MsrA is a bacterial peptide methionine sulfoxide reductase, an enzyme that repairs oxidized methionine in proteins. The site in question is largely helical, mixing aromatic and aliphatic side chains with positive charges, and the binder is a nanobody, numbered sequentially along its chain.

Target sequence: MPRLLTLLLCLCPILAMAQQTATATFAGGCFWCMEQPFDQLPGVISTTVGYTGGKTKTPTYKAVSGGKTGHTEAVQIVYDPSKVSYKELLAIYWRNIDPTVSNKQFCDKGSQYRAEIFYHNQQQKQLAQQSKQDIINSKQVPKVVTPITKASKFYPAEDYHQNYYEKNPVRYKLYRKLCGRDKRLDELWD

Starting nanobody: QVQLVESGGGLVQAGGSLRLSCAASGFTFSNVLMWWYRQAPGKEREWVAAIYTGTGSTWYADSVKGRFTISRDNAKNTVYLQMNSLKPEDTAVYYCNVNNPRDMSPEYDYWGQGTQVTVSA

In silico complex, binder last:
Amino acid sequence: MPRLLTLLLCLCPILAMAQQTATATFAGGCFWCMEQPFDQLPGVISTTVGYTGGKTKTPTYKAVSGGKTGHTEAVQIVYDPSKVSYKELLAIYWRNIDPTVSNKQFCDKGSQYRAEIFYHNQQQKQLAQQSKQDIINSKQVPKVVTPITKASKFYPAEDYHQNYYEKNPVRYKLYRKLCGRDKRLDELWD
Amino acid sequence: QVQLVESGGGLVQAGGSLRLSCAASGFTFSNVLMWWYRQAPGKEREWVAAIYTGTGSTWYADSVKGRFTISRDNAKNTVYLQMNSLKPEDTAVYYCNVNNPRDMSPEYDYWGQGTQVTVSA
């Protein structure tokens, strides 16, 4: 009778708990300004600034700044939905844009600086539409013209533009002040 | 073509004063951010002062507050740095810089050649 030498390799399955992530994409003018409120938010894993919503391939900052690509400056947010909800991201988004204007935001004029919500799925579409309707119904602002659009390909901007508010804090603060962004936001939402 | 030409550097004893000038050409001088930076040998470049030419609003690094004054003359397209109570640690090449406050990317960011300031003990 052969005695089984049970070399029990205890392969405890180390189930690495897969961290579920979700993606949100928002446009609200200058993407340096759009990155800051999300990049520091608990539950946000990463932010990337870039271009989306147009038809040209491989857009550059210079091309988009010319205003003829159809793309807009945007922030793409990877987040943990167990720590921050899309509804919470929408609440922050609305407080950080002027919803009363088309094809500009604050000092930046042109379709490349428009506000827009890019939804990635049906739940995001429904939550975005509801959040827009809630603002309209509140009458806190005179109108809400911000479009809600199906997300298309997102093109990351050049590395120089990523985390600009952190890498260039003096220049960023002066730009934001001279653009009048915070003064206008206080007028709209305060 | 954007050009920035610094002048007014030199050798001065500690406690002395110098006035730097930056003459600008090749762009509309109104409504821009003009900067003074400095770089000591073996150190990274650091900002010193800034002015917005539209309103005349000014900003200073902590190391120079109360000693340095940035100003502009829009009629002459010129920015000045009045440096008082100079210390040996102010020894550096001083650079003038201009950028568009709406777009501070490298394409819209121009530098002068610099002017040497040397403060002897």

All structures and changes in binding here are computed predictions rather than laboratory observations. Each candidate is made from, and compared with, the best design so far, called the reference.

## Candidate 1: an acid in CDR3

Problem: The binder's N97 hydrogen-bonds to the target's R171. What does N97→E do?

Solution: It is predicted to diminish binding. Glutamate seems a natural partner for arginine, but no reliable pose emerges to explain the result.

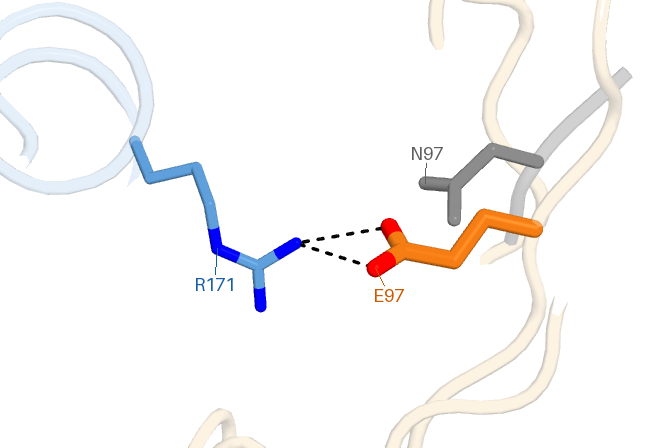
N97→E near the target's R171, with old side chains gray, new ones orange and target residues blue. Throughout, dashed lines are the polar contacts of just the one model drawn; the text counts only contacts that most of the models share.

## Candidate 2: reworking the loop

Problem: In CDR3, P101 grazes the target's Y175 and L178, R102 rests on its C107, and M104 contacts its W32, R171 and Y175, with a backbone hydrogen bond to Y160. How does P101→R/R102→L/M104→P fare?

Solution: The modelled interface improves, and this becomes the reference. L102 lies against the target's Y175 and L178, while P104 meets W32 and Y164 and keeps the backbone bond. R101 finds no steady partner. Leucine plausibly suits that greasy patch, though no replacement can be credited alone.

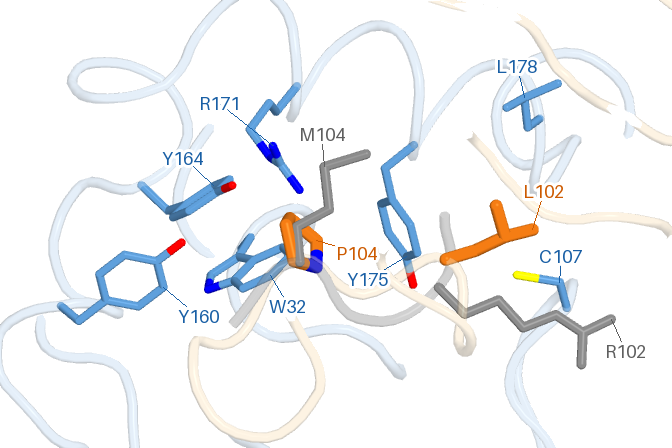
M104→P and R102→L among the target's W32, Y160, Y175 and L178.

## Candidate 3: a branched side chain

Problem: The binder's Y108, in CDR3, only brushes the target's Y61 and K62. What happens with Y108→I?

Solution: Computed binding goes down. The pose is uncertain, and tyrosine's faint contacts do little to explain why.

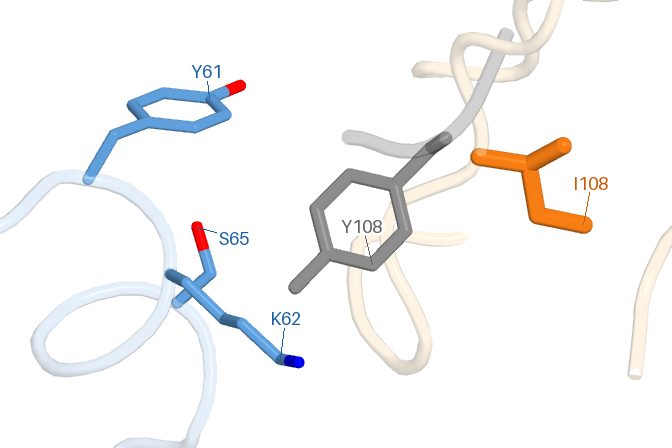
Y108→I beside the target's Y61, K62 and S65.

## Candidate 4: across three loops

Problem: The binder's L33 (CDR1) touches the target's L174 and L178, and Y52 (CDR2) touches L178. L102 covers the target's Y175 and L178, and P104 contacts W32, Y164 and Y160. What of L33→E/Y52→F/L102→F/P104→G?

Solution: The set is expected to hurt badly and yields no dependable pose. A charge facing two leucines is one suspect, and a loop loosened by glycine is another.

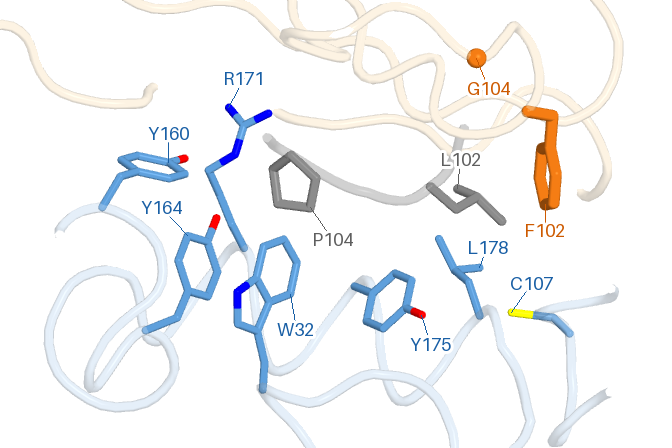
L102→F and P104→G near the target's W32, Y175 and L178.

## Candidate 5: a charge at 108

Problem: The binder's Y108 still just skims the target's Y61 and K62. How about Y108→R?

Solution: The modelled interface deteriorates sharply. With no credible pose, repulsion from the target's K62 is only a guess.

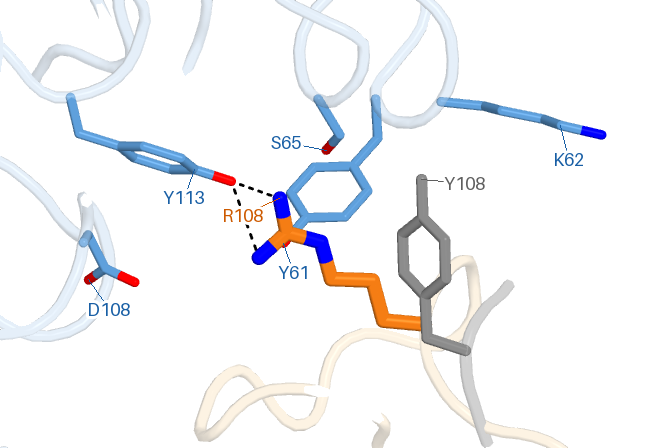
Y108→R with the target's Y61, K62 and D108.

## Candidate 6: an acid in CDR2

Problem: The binder's S57 has no steady contact with the target. What does S57→E change?

Solution: It is predicted to boost binding, and E57 joins the reference. The longer, negative side chain forms a salt bridge with the target's K177, the likely source of the gain.

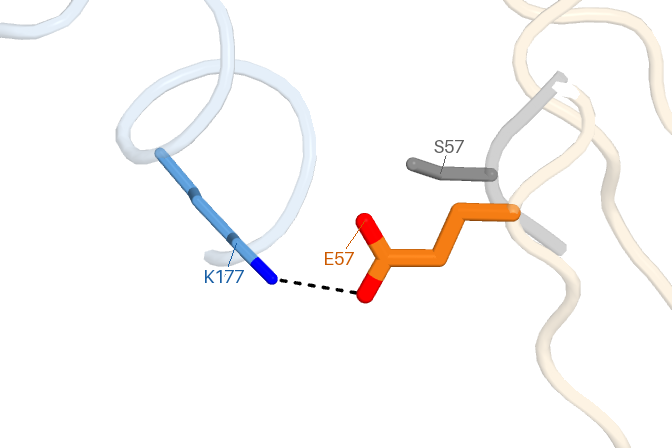
S57→E and the target's K177.

## Candidate 7: position 97 again

Problem: The binder's N97 still hydrogen-bonds to the target's R171. How does N97→E do in this background?

Solution: Computed binding holds about level, so the reference stays. E97 now makes a salt bridge with R171, apparently trading one polar contact for another of similar worth.

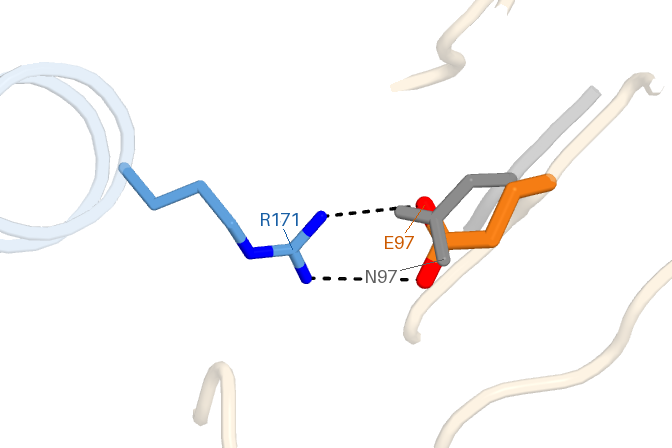
N97→E facing the target's R171.

## Candidate 8: methionine in CDR3

Problem: The binder's N99 sits against the target's Y175. What follows from N99→M?

Solution: Computed binding goes up, and M99 is kept. It leans on the target's R171, whose long stem can suit a flexible, nonpolar neighbor. Other contacts rearrange too: the binder's R101 reaches L178 and hydrogen-bonds to its backbone, L102 leaves Y175 and L178 for C107, and L33 loses Y175. The benefit may be partly indirect.

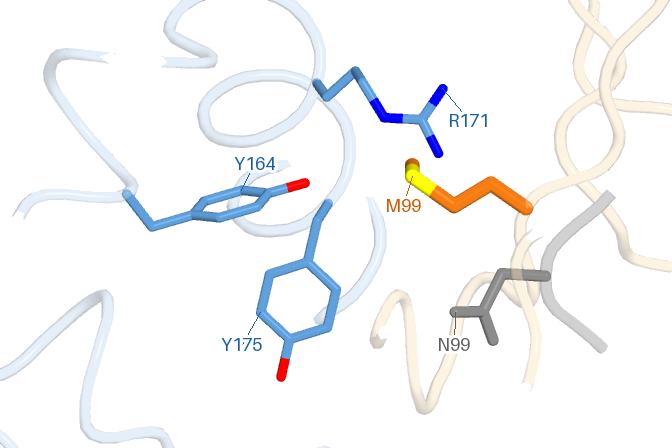
N99→M among the target's Y164, R171 and Y175.

## Candidate 9: four aromatics

Problem: The binder's E57 pairs with the target's K177, W59 (CDR2) touches L174, N97 bonds to R171, and P104 meets W32 and Y175. What does E57→Y/W59→F/N97→Y/P104→F do?

Solution: It is predicted to diminish binding greatly, and no trustworthy pose appears. Giving up the salt bridge while adding bulky rings may contribute, but the effects cannot be separated.

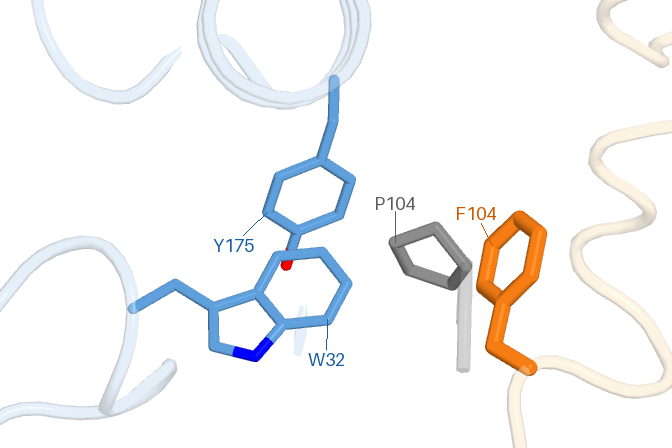
P104→F near the target's W32 and Y175.

## Candidate 10: position 108 revisited

Problem: The binder's Y108 now has no steady target contact. How does Y108→I fare here?

Solution: The modelled interface is about as good as before, and the reference stands. I108 finds no partner either. The pose shifts, with the binder's R101 gaining the target's Y175 while L102 and P104 lose contacts.

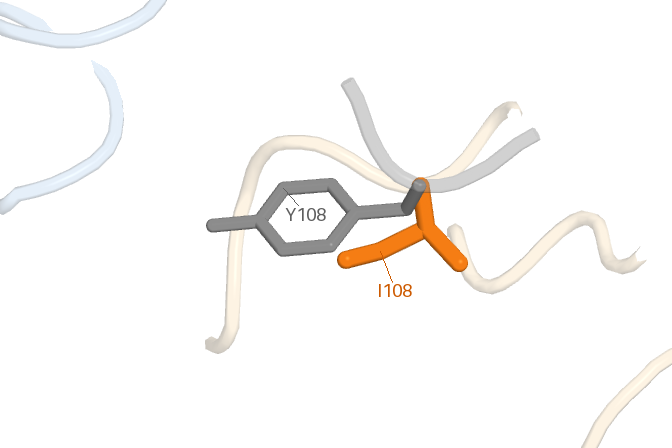
Y108→I, with no target residue close enough to draw.

## Candidate 11: along CDR3

Problem: The binder's N97 and D103 hydrogen-bond to the target's R171 and Y61, respectively, while N100 and Y108 lack steady contacts. What about N97→E/N100→G/D103→S/Y108→I?

Solution: Computed binding goes up greatly, and all four enter the reference. In a shifted pose, E97 pairs with the target's R171, I108 rests on Y61 and K62, G100 grazes Y175, and S103 has no steady partner.

The unedited R101 leaves the target's L178 and gains contact with C30, a hydrogen bond to Y61 and a salt bridge with E73. Glycine's flexibility and the loss of a nearby acid may let it settle there. N97→E and Y108→I each gave no gain alone, so the advantage seems to need the other replacements or the combination.

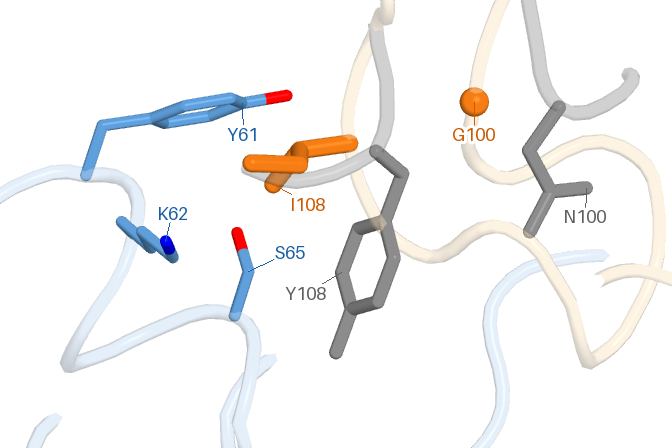
Y108→I and N100→G with the target's Y61, K62 and S65.

## Candidate 12: moving rings around

Problem: The binder's Y52 touches the target's L178, and G100 skims Y175. R101 contacts the target's C30 and Y113, bonds to Y61, and pairs with E73 and D108. What does Y52→I/G100→F/R101→H do?

Solution: The trio is expected to hurt severely, with no convincing pose. Histidine, short and mostly uncharged, probably cannot sustain arginine's network, though the other replacements may share the blame.

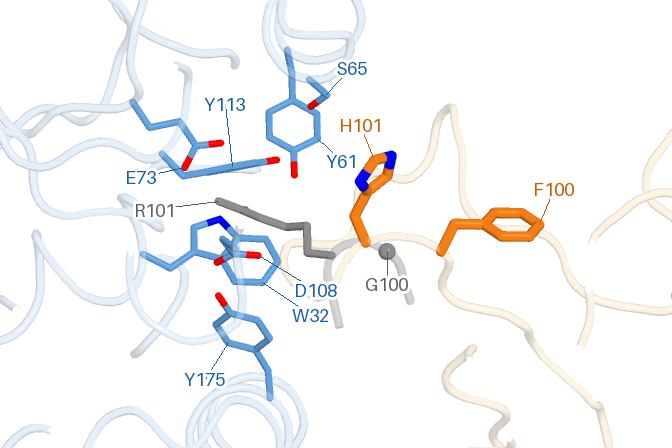
R101→H and G100→F near the target's Y61, E73, D108 and Y175.

## Candidate 13: tyrosine at 101

Problem: The binder's R101 sits among the target's C30, Y61, E73, D108 and Y113. What happens with R101→Y alone?

Solution: The modelled interface deteriorates steeply. Y101 lies on the target's Y175 instead, both salt bridges vanish, and the binder's L102 and I108 shed contacts. This single replacement suggests that the acidic pocket needs a long, positive side chain.

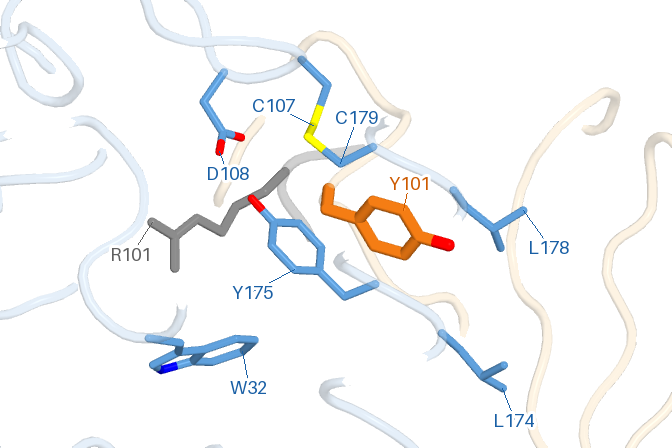
R101→Y with the target's D108, Y175 and L178.

## Candidate 14: polar side chains

Problem: The binder's M99 contacts the target's W32, R171 and Y175, and R101 occupies the acidic pocket. L102 covers Y175, L178 and C179, and I108 meets Y61 and K62. How does M99→T/R101→Y/L102→S/I108→D fare?

Solution: Computed binding goes far down. The pose moves: T99 and the binder's D108 make only glancing contacts, Y101 touches the target's C107, and S102 hydrogen-bonds to the target's D108. That bond seems poor compensation for the lost packing and salt bridges.

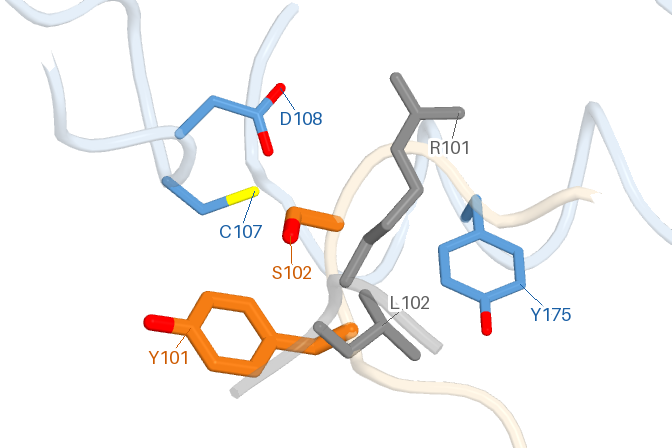
R101→Y and L102→S near the target's C107, D108 and Y175.

## Candidate 15: CDR1 and CDR3 together

Problem: The binder's W35 (CDR1) lies on the target's V170, R171 and L174. G100 brushes Y175, R101 pairs with E73 and D108, and L102 covers Y175, L178 and C179. What of W35→K/G100→I/R101→Q/L102→K?

Solution: This is predicted to diminish binding heavily, leaving no reliable pose. Possible causes include lysines facing greasy surfaces and a neutral glutamine facing the acids.

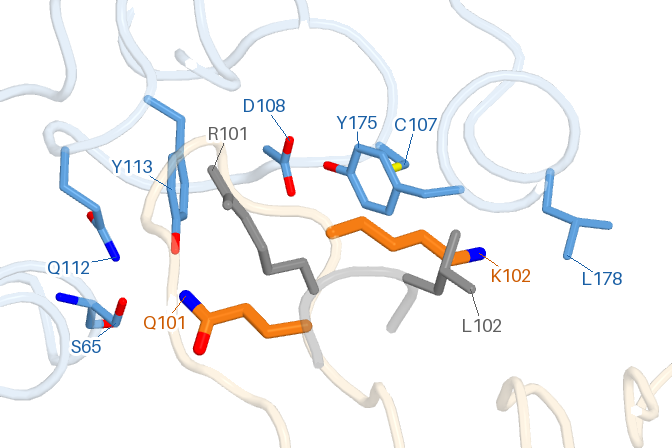
R101→Q and L102→K near the target's D108, Y113, Y175 and L178.

## Candidate 16: arginine in CDR2

Problem: The binder's Y52 rests on the target's L178. What does Y52→R do?

Solution: It is expected to hurt a great deal. No pose is dependable, but a positive charge plausibly fits poorly against leucine and near the target's K177.

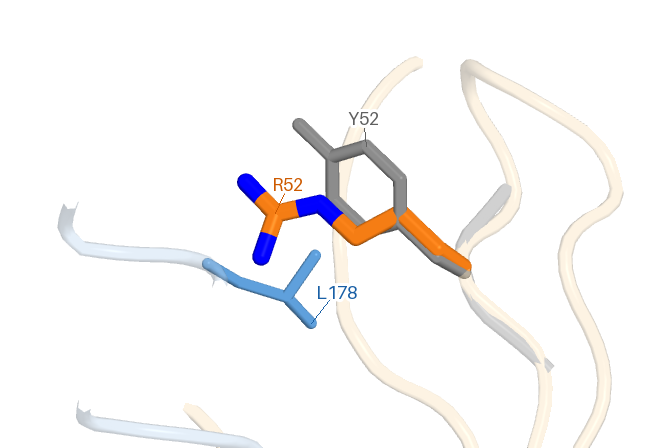
Y52→R beside the target's L178.

## Candidate 17: leucine at 59

Problem: The binder's W59 spans the target's L174 and L178. How does W59→L fare?

Solution: Computed binding goes down sharply. L59 still touches both leucines and adds K177, but the pose shifts, breaking the binder's E57 salt bridge and the hydrogen bond from its Y37 to the target's R171. Tryptophan's broad ring may hold the nanobody in the orientation those bonds require.

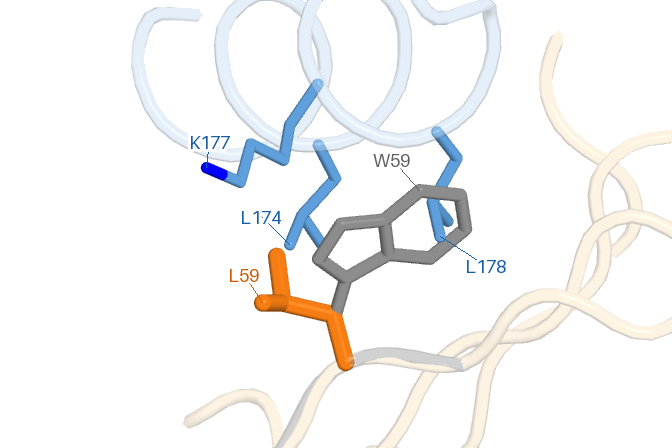
W59→L against the target's L174, K177 and L178.

## What MsrA asks of a binder

The best design is candidate 11, with a confidently modelled interface and predicted binding far above the start. It carries S57→E/N97→E/N99→M/N100→G/P101→R/R102→L/D103→S/M104→P/Y108→I.

Final nanobody: QVQLVESGGGLVQAGGSLRLSCAASGFTFSNVLMWWYRQAPGKEREWVAAIYTGTGETWYADSVKGRFTISRDNAKNTVYLQMNSLKPEDTAVYYCEVMGRLSPSPEIDYWGQGTQVTVSA

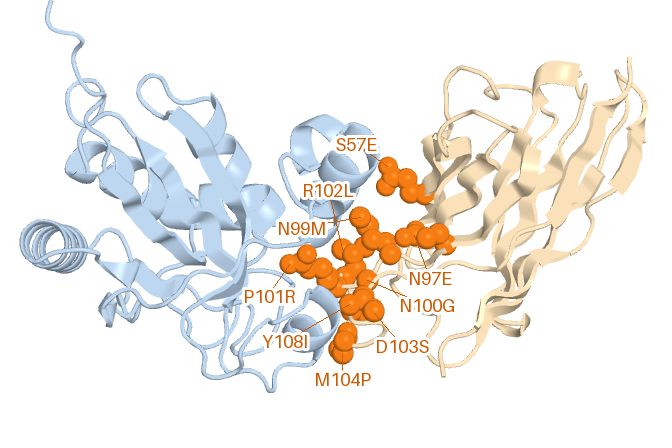
The final complex, with the target pale blue, the binder pale orange and side chains that differ from the start as orange spheres.

The predictions favor nonpolar cover for the target's helical patch of V170, L174, Y175 and L178. The binder supplies it through L33, W35, framework W47, Y52, W59, M99 and L102, while I108 covers the target's Y61 and K62.

Around that core, they favor matched charges: the binder's E57 for the target's K177, E97 and D109 for R171 (with a hydrogen bond from framework Y37), and R101 for E73 and D108. Positions 97 and 108 depend on context, and their replacements pay off only in a set that also puts small residues at 100 and 103.

The predictions argue against replacing R101 once it is seated, shrinking W59, or putting arginine at 52 or 108. Less certainly, since those replacements come in groups, they also disfavor charges on the nonpolar patch and bulk at 100.